Student: The target is an N-acetyltransferase from Bacteroidota: MDNERIIVQLELSEQRGMFFIEKEGEKIAFMTFRYSDNFHIIVDHTRVNDTYRNKGYAKLLLEHMVNYAKKNQFIIIPVCSFVSYELSHNPDYKNLAKE

The starting binder is a nanobody: QVQLVESGGGLVQAGGSLRLSCAASGRTYLIGEMGWFRQAQGKEREFVATIDWFVDDTYYTNSVKGRFTISRDDATNTVYLQMNSLKPEDTAIYYCAASWVSRIGDPMKLELVNYWGQGTQVTVSS

Modelled complex:
């Protein structure tokens, strides 16, 4: 019986935010952003711990980041290469990025 | 600067129902999670229910499970608390709360609340 669930959690401040995944009390993957102005967020860092790579965690974090940006009417300025690539090559993310 | 405005409190007989609303305005992008606390006369403010602002996940204190339902309306940044099967011990001032932090599966911690509403009185008579 396998019912393992991957839950993305969120921490915000007035200057920045982080989406992350915890397993056994450890943050095994995270994606951070900071507010650039009233209309933009800069997504600047994505990390997945080596033992958890290639499990789709970075893409899951991006999905949550995109939903956050959509709900709050932010345009994403991608700084890291993973986010830049995904936003430019996935038609579901059309109009969410400024290059 | 998030503002929270509660409504929907009142007097109701035991066994009855009430629906509370909390509308958020201002810098609502700072909301990670919203929820409700309550404070009965002579008691400490206690957690009631919370809802994550971006996923459909909720958490309730044990004494209200099965009777209260929290929900949200994304278009209006409003959270609702449907309170059914009310008991006299549910009598309290109910406070809307919002936090920058959301931790799925955990109650919202009092010390992490960033914004409070002014409260709405719920009185349940025998």
């Amino acid at each position: 019986m396998d019912n393992e669930r991957i839950i993305v959690q969120l921490e915000l401040s007035e200057q920045r935010g982080m989406f992350f995944i915890e397993k056994e009390g450890e943050k095994i993957a995270f994606m951070t952003f900071r507010y650039s102005d009233n209309f933009h967020i800069i997504v600047d860092h994505t990390r997945v711990n080596d033992t958890y790579r290639n499990k789709g965690y970075a893409k899951l974090l991006l999905e949550h980041m995109v939903n956050y940006a959509k709900k709050n009417q932010f345009i994403i300025i991608p700084v890291c290469s993973f986010v830049s690539y995904e936003l430019s090559h996935n038609p579901d993310y059309k109009n969410l990025a400024k290059e | 600067q998030v503002q929270l405005v509660e409504s929907g409190g009142g007097l109701v007989q035991a066994g009855g129902s009430l629906r509370l609303s909390c509308a958020a305005s201002g810098r609502t992008y700072l909301i990670g999670e919203m929820g409700w606390f309550r404070q009965a006369q002579g008691k400490e403010r206690e957690f009631v229910a919370t809802i994550d602002w971006f996923v459909d996940d909720t958490y309730y204190t044990n004494s209200v499970k099965g009777r209260f339902t929290i929900s949200r309306d994304d278009a209006t940044n409003t959270v609702y608390l449907q309170m059914n099967s009310l008991k006299p011990e549910d009598t309290a001032i109910y406070y809307c709360a919002a936090s920058w932090v959301s931790r799925i599966g955990d109650p919202m911690k009092l010390e992490l609340v960033n914004y409070w509403g002014q409260g709405t009185q719920v009185t349940v008579s025998s």

Where do they meet?

Tutor: Along a target strand and a nearby helix. The binder's CDR3 pairs with the strand, Trp100 and Ser102 making backbone hydrogen bonds to target Leu12 and Leu10. In CDR1, Tyr29 rests against target Tyr35, Asn72 and Phe74, while Phe54 in CDR2 spans target Leu10 and the helix residues Tyr68 and Lys71. Numbering is sequential along each chain, following no antibody scheme. All structures and binding effects here are computed, not measured.

Student: Is the Leu30Ser mutant a stronger binder?

Tutor: No, it's predicted to be weaker. Leu30 in CDR1 lies against target Glu14, and with serine the binder has no reliable placement. A small polar side chain probably cannot replace leucine's packing. The starting design remains the incumbent, our best so far.

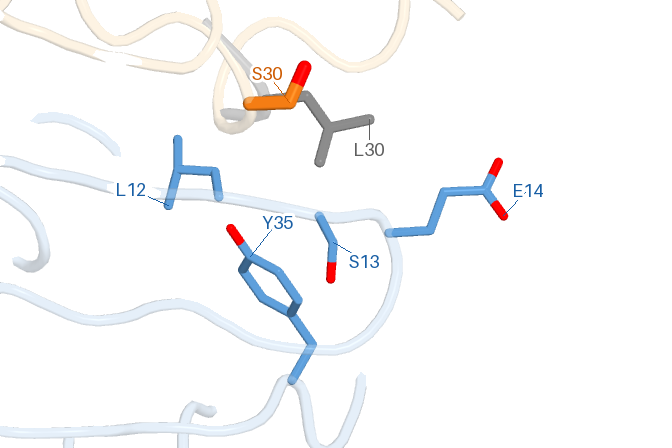
Leu30Ser, with the old side chain gray, the new one orange, and target Leu12, Ser13, Glu14 and Tyr35 blue. These views use one predicted model apiece and draw its polar contacts as dashes; the description keeps to bonds found in a majority of the models.

Student: Does binding survive Thr28Leu/Tyr29Val intact?

Tutor: No, predicted binding weakens. In CDR1, Thr28 only grazes target Asn72, whereas Tyr29 packs against Tyr35, Asn72 and Phe74. The mutant's position is uncertain. Losing the ring is a plausible cost, but the edits aren't separated.

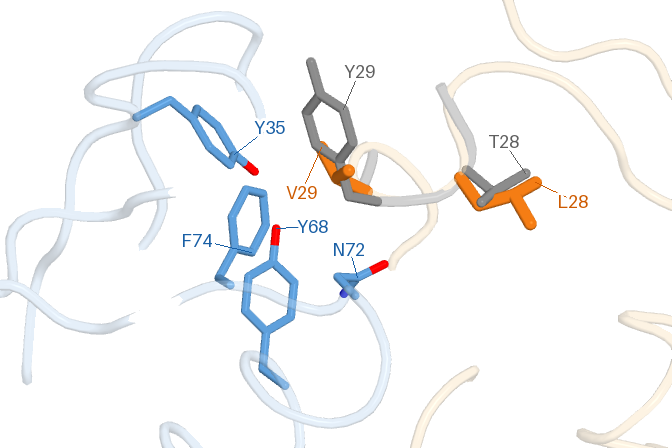
Thr28Leu/Tyr29Val beside target Tyr35, Tyr68, Asn72 and Phe74.

Student: How does Gly32Ala alter the way the binder recognises the target?

Tutor: Predicted recognition improves greatly. Gly32 in CDR1 hardly reaches target Leu10 and Leu12, while alanine packs against Leu10. Its methyl group probably fills a small hydrophobic gap, and may also steady the loop. This mutant becomes the incumbent.

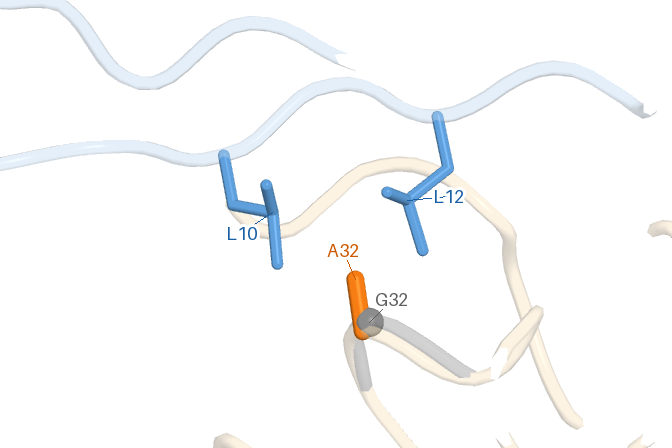
Gly32Ala beside target Leu10 and Leu12.

Student: Does Ser102Tyr/Arg103Ser compromise binding relative to that incumbent?

Tutor: Yes, severely, according to the prediction. In CDR3, Ser102 pairs its backbone with target Leu10, and Arg103 forms a salt bridge with target Glu22. No dependable arrangement emerges for the mutant. Added bulk beside the strand, the lost charge, or both could be responsible.

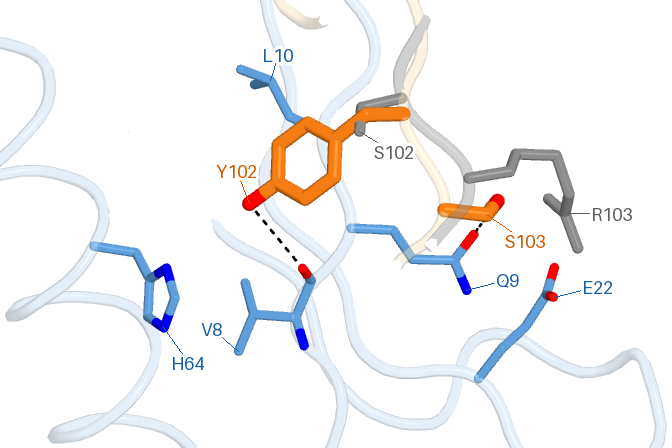
Ser102Tyr/Arg103Ser with target Val8, Gln9, Leu10, Glu22 and His64.

Student: What does Val101Pro/Arg103Leu do to the strength of the complex?

Tutor: It's predicted to weaken it greatly. The incumbent's Val101 leans on target Glu11 and its Arg103 pairs with Glu22, but the mutant cannot be placed confidently. Proline lacks a backbone amide hydrogen and might distort the paired stretch, while leucine cannot form a salt bridge.

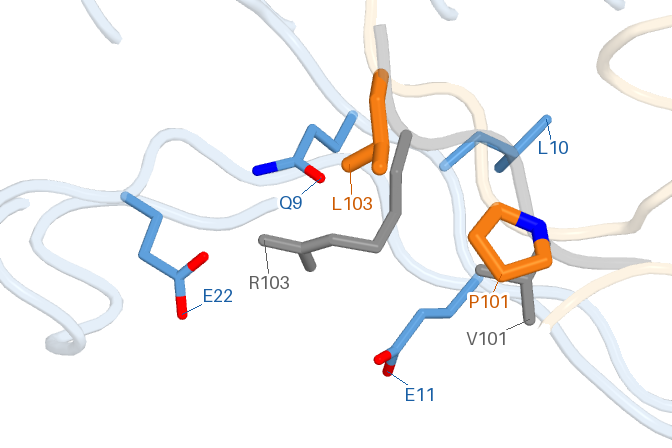
Val101Pro/Arg103Leu with target Gln9, Leu10, Glu11 and Glu22.

Student: Is Leu30Val/Asp57Gln a stronger binder?

Tutor: No, it's expected to be far weaker. In this incumbent, Leu30 touches target Glu14 and Tyr35. Valine keeps only Tyr35, and binder Arg27 loses its salt bridge to Glu14. Position 57 in CDR2 has no steady contact before or after. That suggests valine's shorter reach matters, without clearing the other edit.

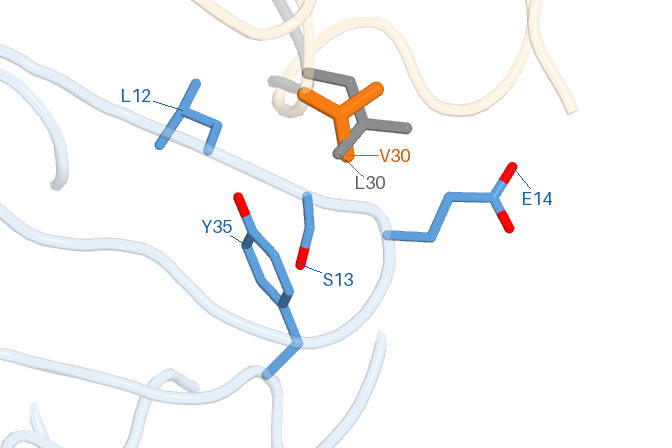
Leu30Val near target Leu12, Ser13, Glu14 and Tyr35.

Student: Does binding survive Tyr29Asp/Ala32Val intact?

Tutor: No, it weakens sharply in the prediction. Binder Tyr29 sits against target Tyr35, Asn72 and Phe74, and Ala32 against Leu10. The mutant's contacts are uncertain, but aspartate would bring a charge to a largely aromatic patch, and valine might crowd the space alanine fits.

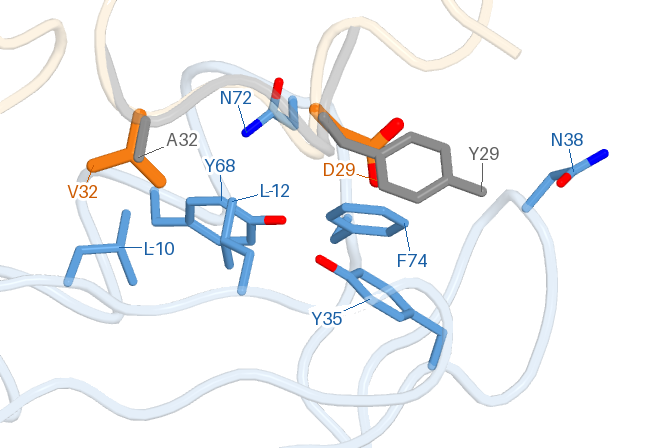
Tyr29Asp/Ala32Val laid onto the incumbent's pose, near target Leu10, Leu12, Tyr35, Tyr68, Asn72 and Phe74.

Student: How does Trp100Phe alter recognition?

Tutor: Modelled recognition worsens. Binder Trp100 covers target Leu12, Ser13 and Glu14 and makes a backbone hydrogen bond with Leu12. Phenylalanine retains only the Leu12 packing, and binder Arg103 loses its bridge to target Glu22. Since a side-chain edit costs a backbone bond, CDR3 probably shifts against the strand.

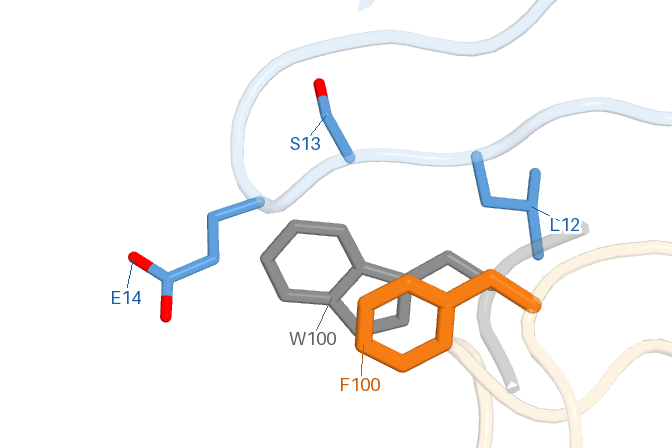
Trp100Phe beside target Leu12, Ser13 and Glu14.

Student: Does Ile31Phe/Trp100Ile compromise binding?

Tutor: Yes, the predicted loss is large. Ile31 in CDR1 just brushes target Leu12, where binder Trp100 both packs and hydrogen bonds. The mutant has no trustworthy pose, so the contacts can't say whether the new ring at 31 or the branched residue at 100 is responsible.

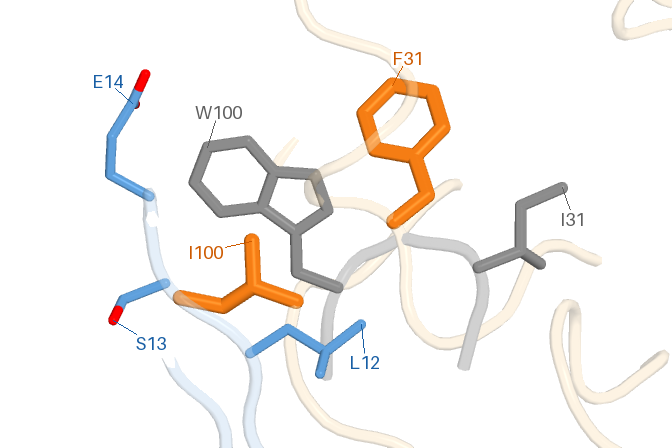
Ile31Phe/Trp100Ile with target Leu12, Ser13 and Glu14.

Student: What does Leu30His do to the strength of the complex?

Tutor: It greatly weakens the modelled complex. Like leucine, histidine packs against target Glu14 and Tyr35, and it adds hydrogen bonds to the backbone of Ser13 and Glu14. However, binder Gln1 loses its hydrogen bond to Glu14. The contacts don't explain so large a drop; perhaps taking a polar ring out of water costs more than the new bonds repay.

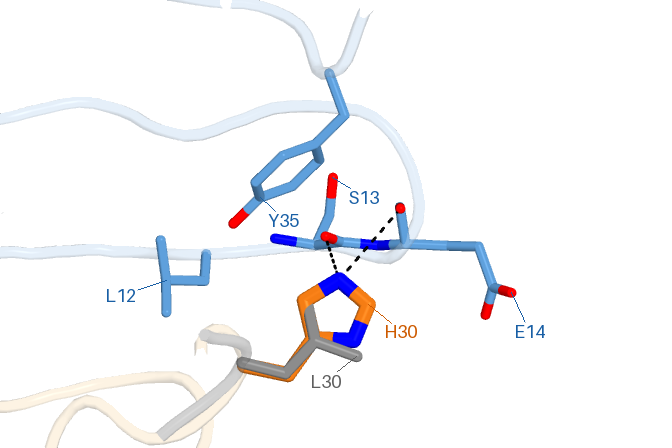
Leu30His near target Leu12, Ser13, Glu14 and Tyr35.

Student: Is the Ile104Pro mutant a stronger binder?

Tutor: Yes, it's predicted to be stronger. Proline keeps isoleucine's contact with target Ile7. Elsewhere, binder Asp57 gains a salt bridge to target Arg5, and binder Arg103 settles against target Gln9. Proline restricts the backbone, which may hold CDR3 in a favorable shape. The incumbent now carries Gly32Ala/Ile104Pro.

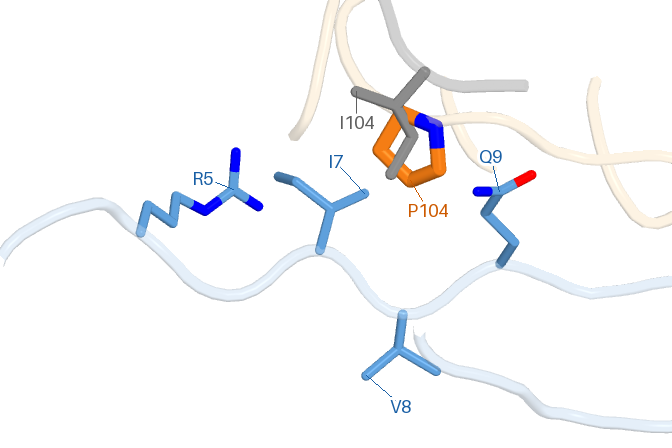
Ile104Pro with target Arg5, Ile7, Val8 and Gln9.

Student: Does binding survive Tyr29Trp/Pro104Ser intact?

Tutor: No, computed binding is much weaker. Tryptophan keeps tyrosine's packing against target Tyr35, Asn72 and Phe74, and the backbone hydrogen bond to Tyr68. Serine only skims target Ile7 and Val8, where proline packs against Ile7. The visible loss is at 104, although the larger ring at 29 may contribute.

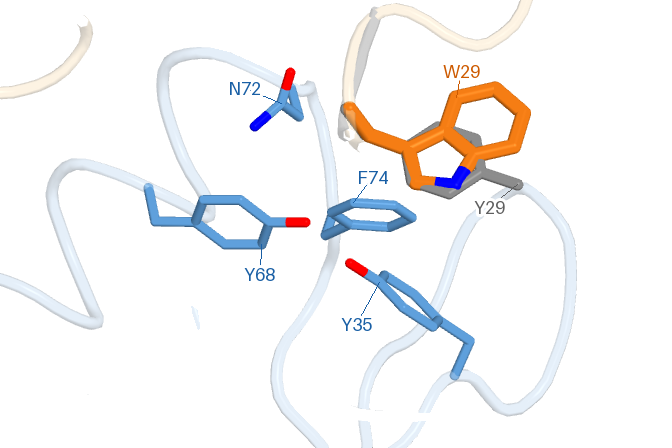
Tyr29Trp beside target Tyr35, Tyr68, Asn72 and Phe74.

Student: How does Leu30Thr alter recognition?

Tutor: Recognition is predicted to worsen. Leucine's packing against target Glu14 gives way to glancing contact with Leu12 and Ser13. Threonine is shorter and more polar, which again suggests that this spot suits leucine's particular shape and nonpolar surface.

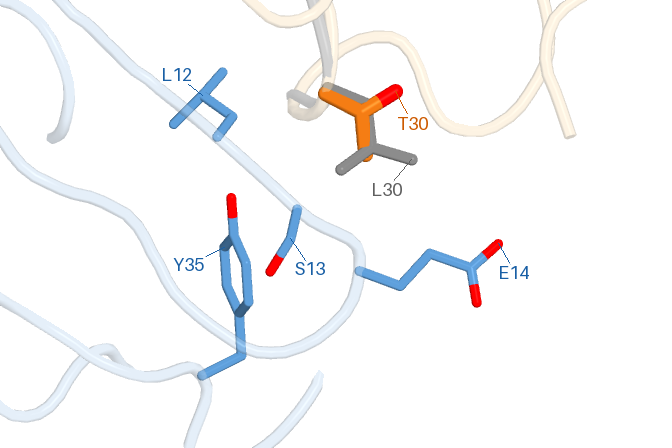
Leu30Thr near target Leu12, Ser13, Glu14 and Tyr35.

Student: Does Ala32Ile/Asp57Asn compromise binding relative to the incumbent?

Tutor: Yes, it's expected to compromise it badly. Isoleucine reaches target Leu12 as well as Leu10, but neutral Asn57 loses the salt bridge to target Arg5. Other binder contacts shift: Arg27 trades its bridge to target Glu14 for a bond to that residue's backbone, Leu30 gains target Tyr35, and Asp74 and Arg103 stop packing against target Lys71 and Gln9. Extra bulk might displace the binder, or the missing charge might loosen it.

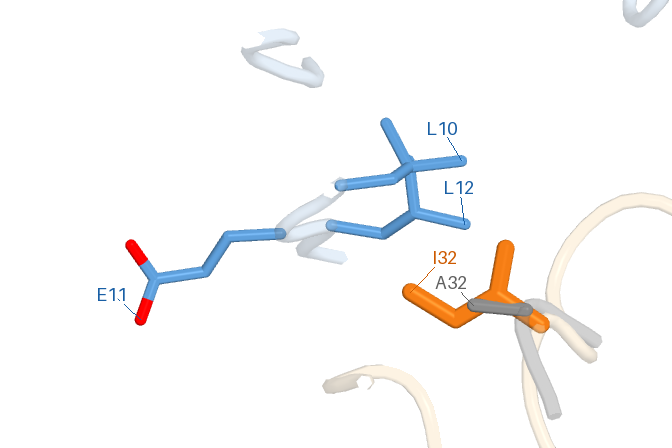
Ala32Ile beside target Leu10, Glu11 and Leu12.

Student: What does Leu30Ile/Ser102His do to the strength of the complex?

Tutor: Its predicted strength falls steeply. Binder position 30 still touches target Glu14, and 102 still pairs with Leu10. Binder Arg27 gains a hydrogen bond to Glu14's backbone, while Asp57 loses its bridge to target Arg5. With the local contacts preserved, neither edit stands out as the cause.

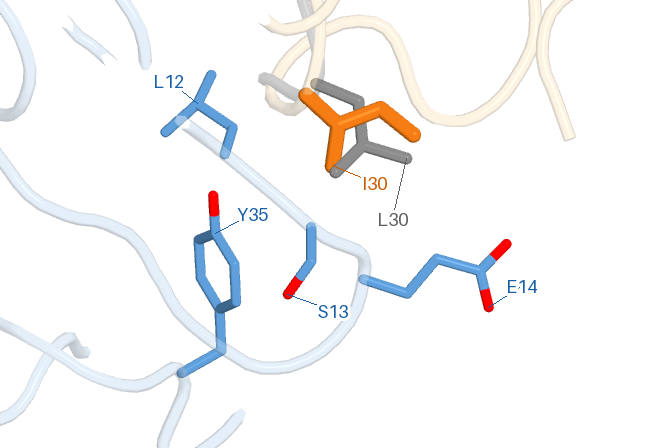
Leu30Ile near target Leu12, Ser13, Glu14 and Tyr35.

Student: Is Phe54Tyr/Trp100Arg a stronger binder?

Tutor: Yes, stronger in the prediction. Tyr54 keeps phenylalanine's packing against target Leu10, Tyr68 and Lys71, adding a hydrogen bond to Asn72 and a backbone hydrogen bond to Asn67. Arg100 gives up target Ser13 and Glu14 but keeps both packing and backbone pairing with Leu12. Tyrosine's hydroxyl plausibly suits the polar edge of the helix, though neither edit can take the credit alone. Both join the incumbent.

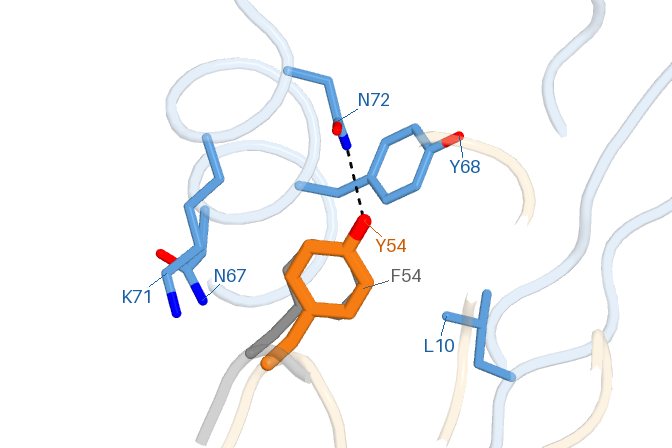
Phe54Tyr with target Leu10, Asn67, Tyr68, Lys71 and Asn72.

Student: Does binding survive Arg100Lys intact?

Tutor: Yes, predicted binding is about the same. Lysine preserves arginine's backbone bond and packing with target Leu12. Both have long aliphatic stems that probably serve similarly against leucine. The incumbent keeps Arg100.

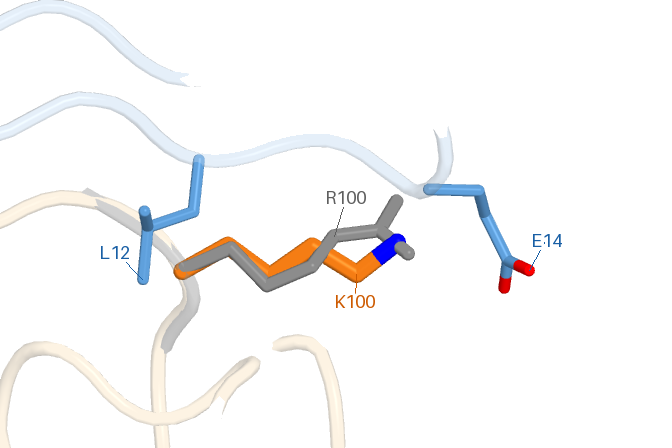
Arg100Lys beside target Leu12 and Glu14.

Student: How does Tyr29Phe/Val101Ile alter recognition?

Tutor: Modelled recognition is essentially unchanged. Phe29 keeps the packing against target Tyr35, Asn72 and Phe74, and the bond to Tyr68, which comes from the binder's backbone. Ile101 rests on target Glu11 as valine does. The hydroxyl at 29 therefore looks dispensable. Neither edit is carried forward.

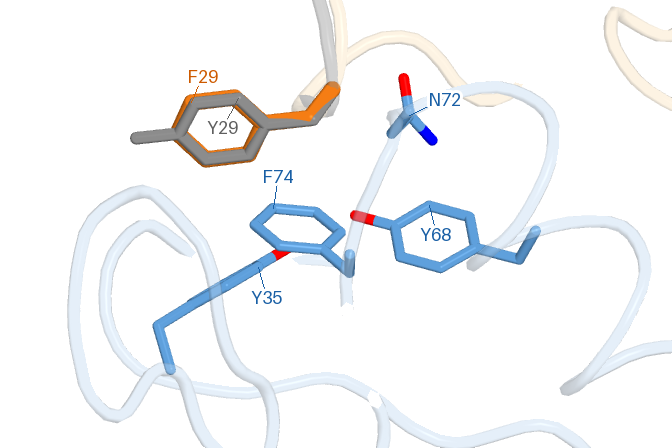
Tyr29Phe beside target Tyr35, Tyr68, Asn72 and Phe74.

Student: Does Ser102Gly compromise binding?

Tutor: No, it's predicted to roughly match the incumbent. Glycine makes the same backbone hydrogen bond with target Leu10, suggesting that serine's side chain adds little. Ser102 stays.

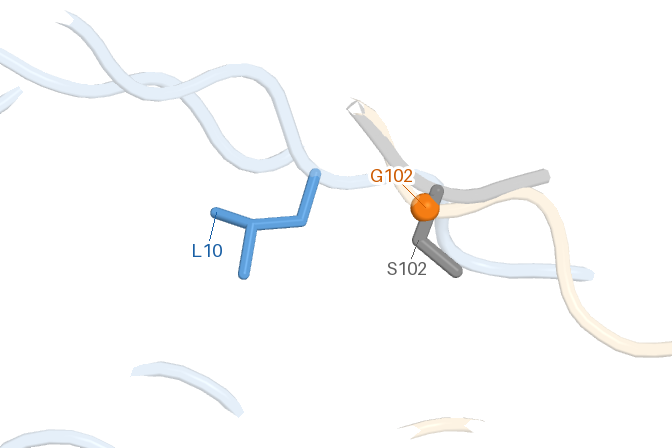
Ser102Gly beside target Leu10.

Student: Which design is best overall?

Tutor: The one carrying Gly32Ala/Phe54Tyr/Trp100Arg/Ile104Pro. It has a confidently modelled interface and is predicted to bind far better than the start. Its sequence is: QVQLVESGGGLVQAGGSLRLSCAASGRTYLIAEMGWFRQAQGKEREFVATIDWYVDDTYYTNSVKGRFTISRDDATNTVYLQMNSLKPEDTAIYYCAASRVSRPGDPMKLELVNYWGQGTQVTVSS

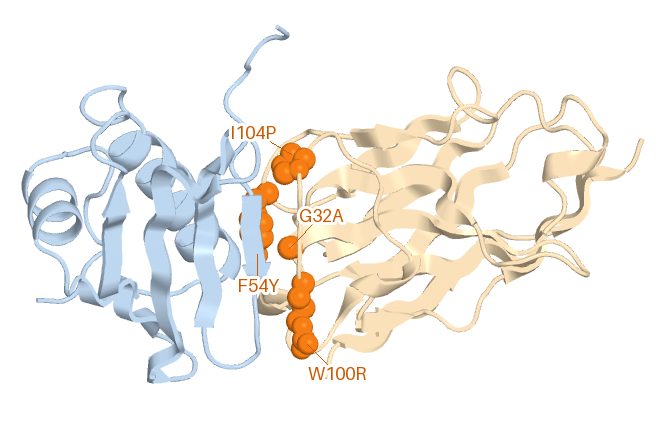
The whole final complex, with the target pale blue, the binder pale orange and the side chains that differ from the start as orange spheres.

Student: So what does this target want from a binder?

Tutor: The predictions favor a CDR3 whose backbone pairs with target Leu12 and Leu10 through positions 100 and 102. Tryptophan, arginine and lysine all preserve that pairing at 100, and serine or glycine suffices at 102. Around them, the favored binder has valine or isoleucine at 101 against target Glu11, Arg103 bridging to Glu22, and Pro104 on Ile7.

In CDR1, they favor tyrosine or phenylalanine at 29 for the target's aromatic patch, leucine at 30 against Glu14, and alanine at 32 against Leu10. CDR2 does best with Tyr54 packing and hydrogen bonding on the helix, though that gain is seen only alongside Arg100. Binder Arg27, Asp57 and Asp74 complement the charges of target Glu14, Arg5 and Lys71.

The predictions argue against replacing binder Leu30 or putting phenylalanine at 100. Less certainly, because these edits come in pairs, they disfavor losing the ring at 29, branched residues at 32, proline at 101, bulky rings at 102, serine at 104, and removing the charge at 57 or 103.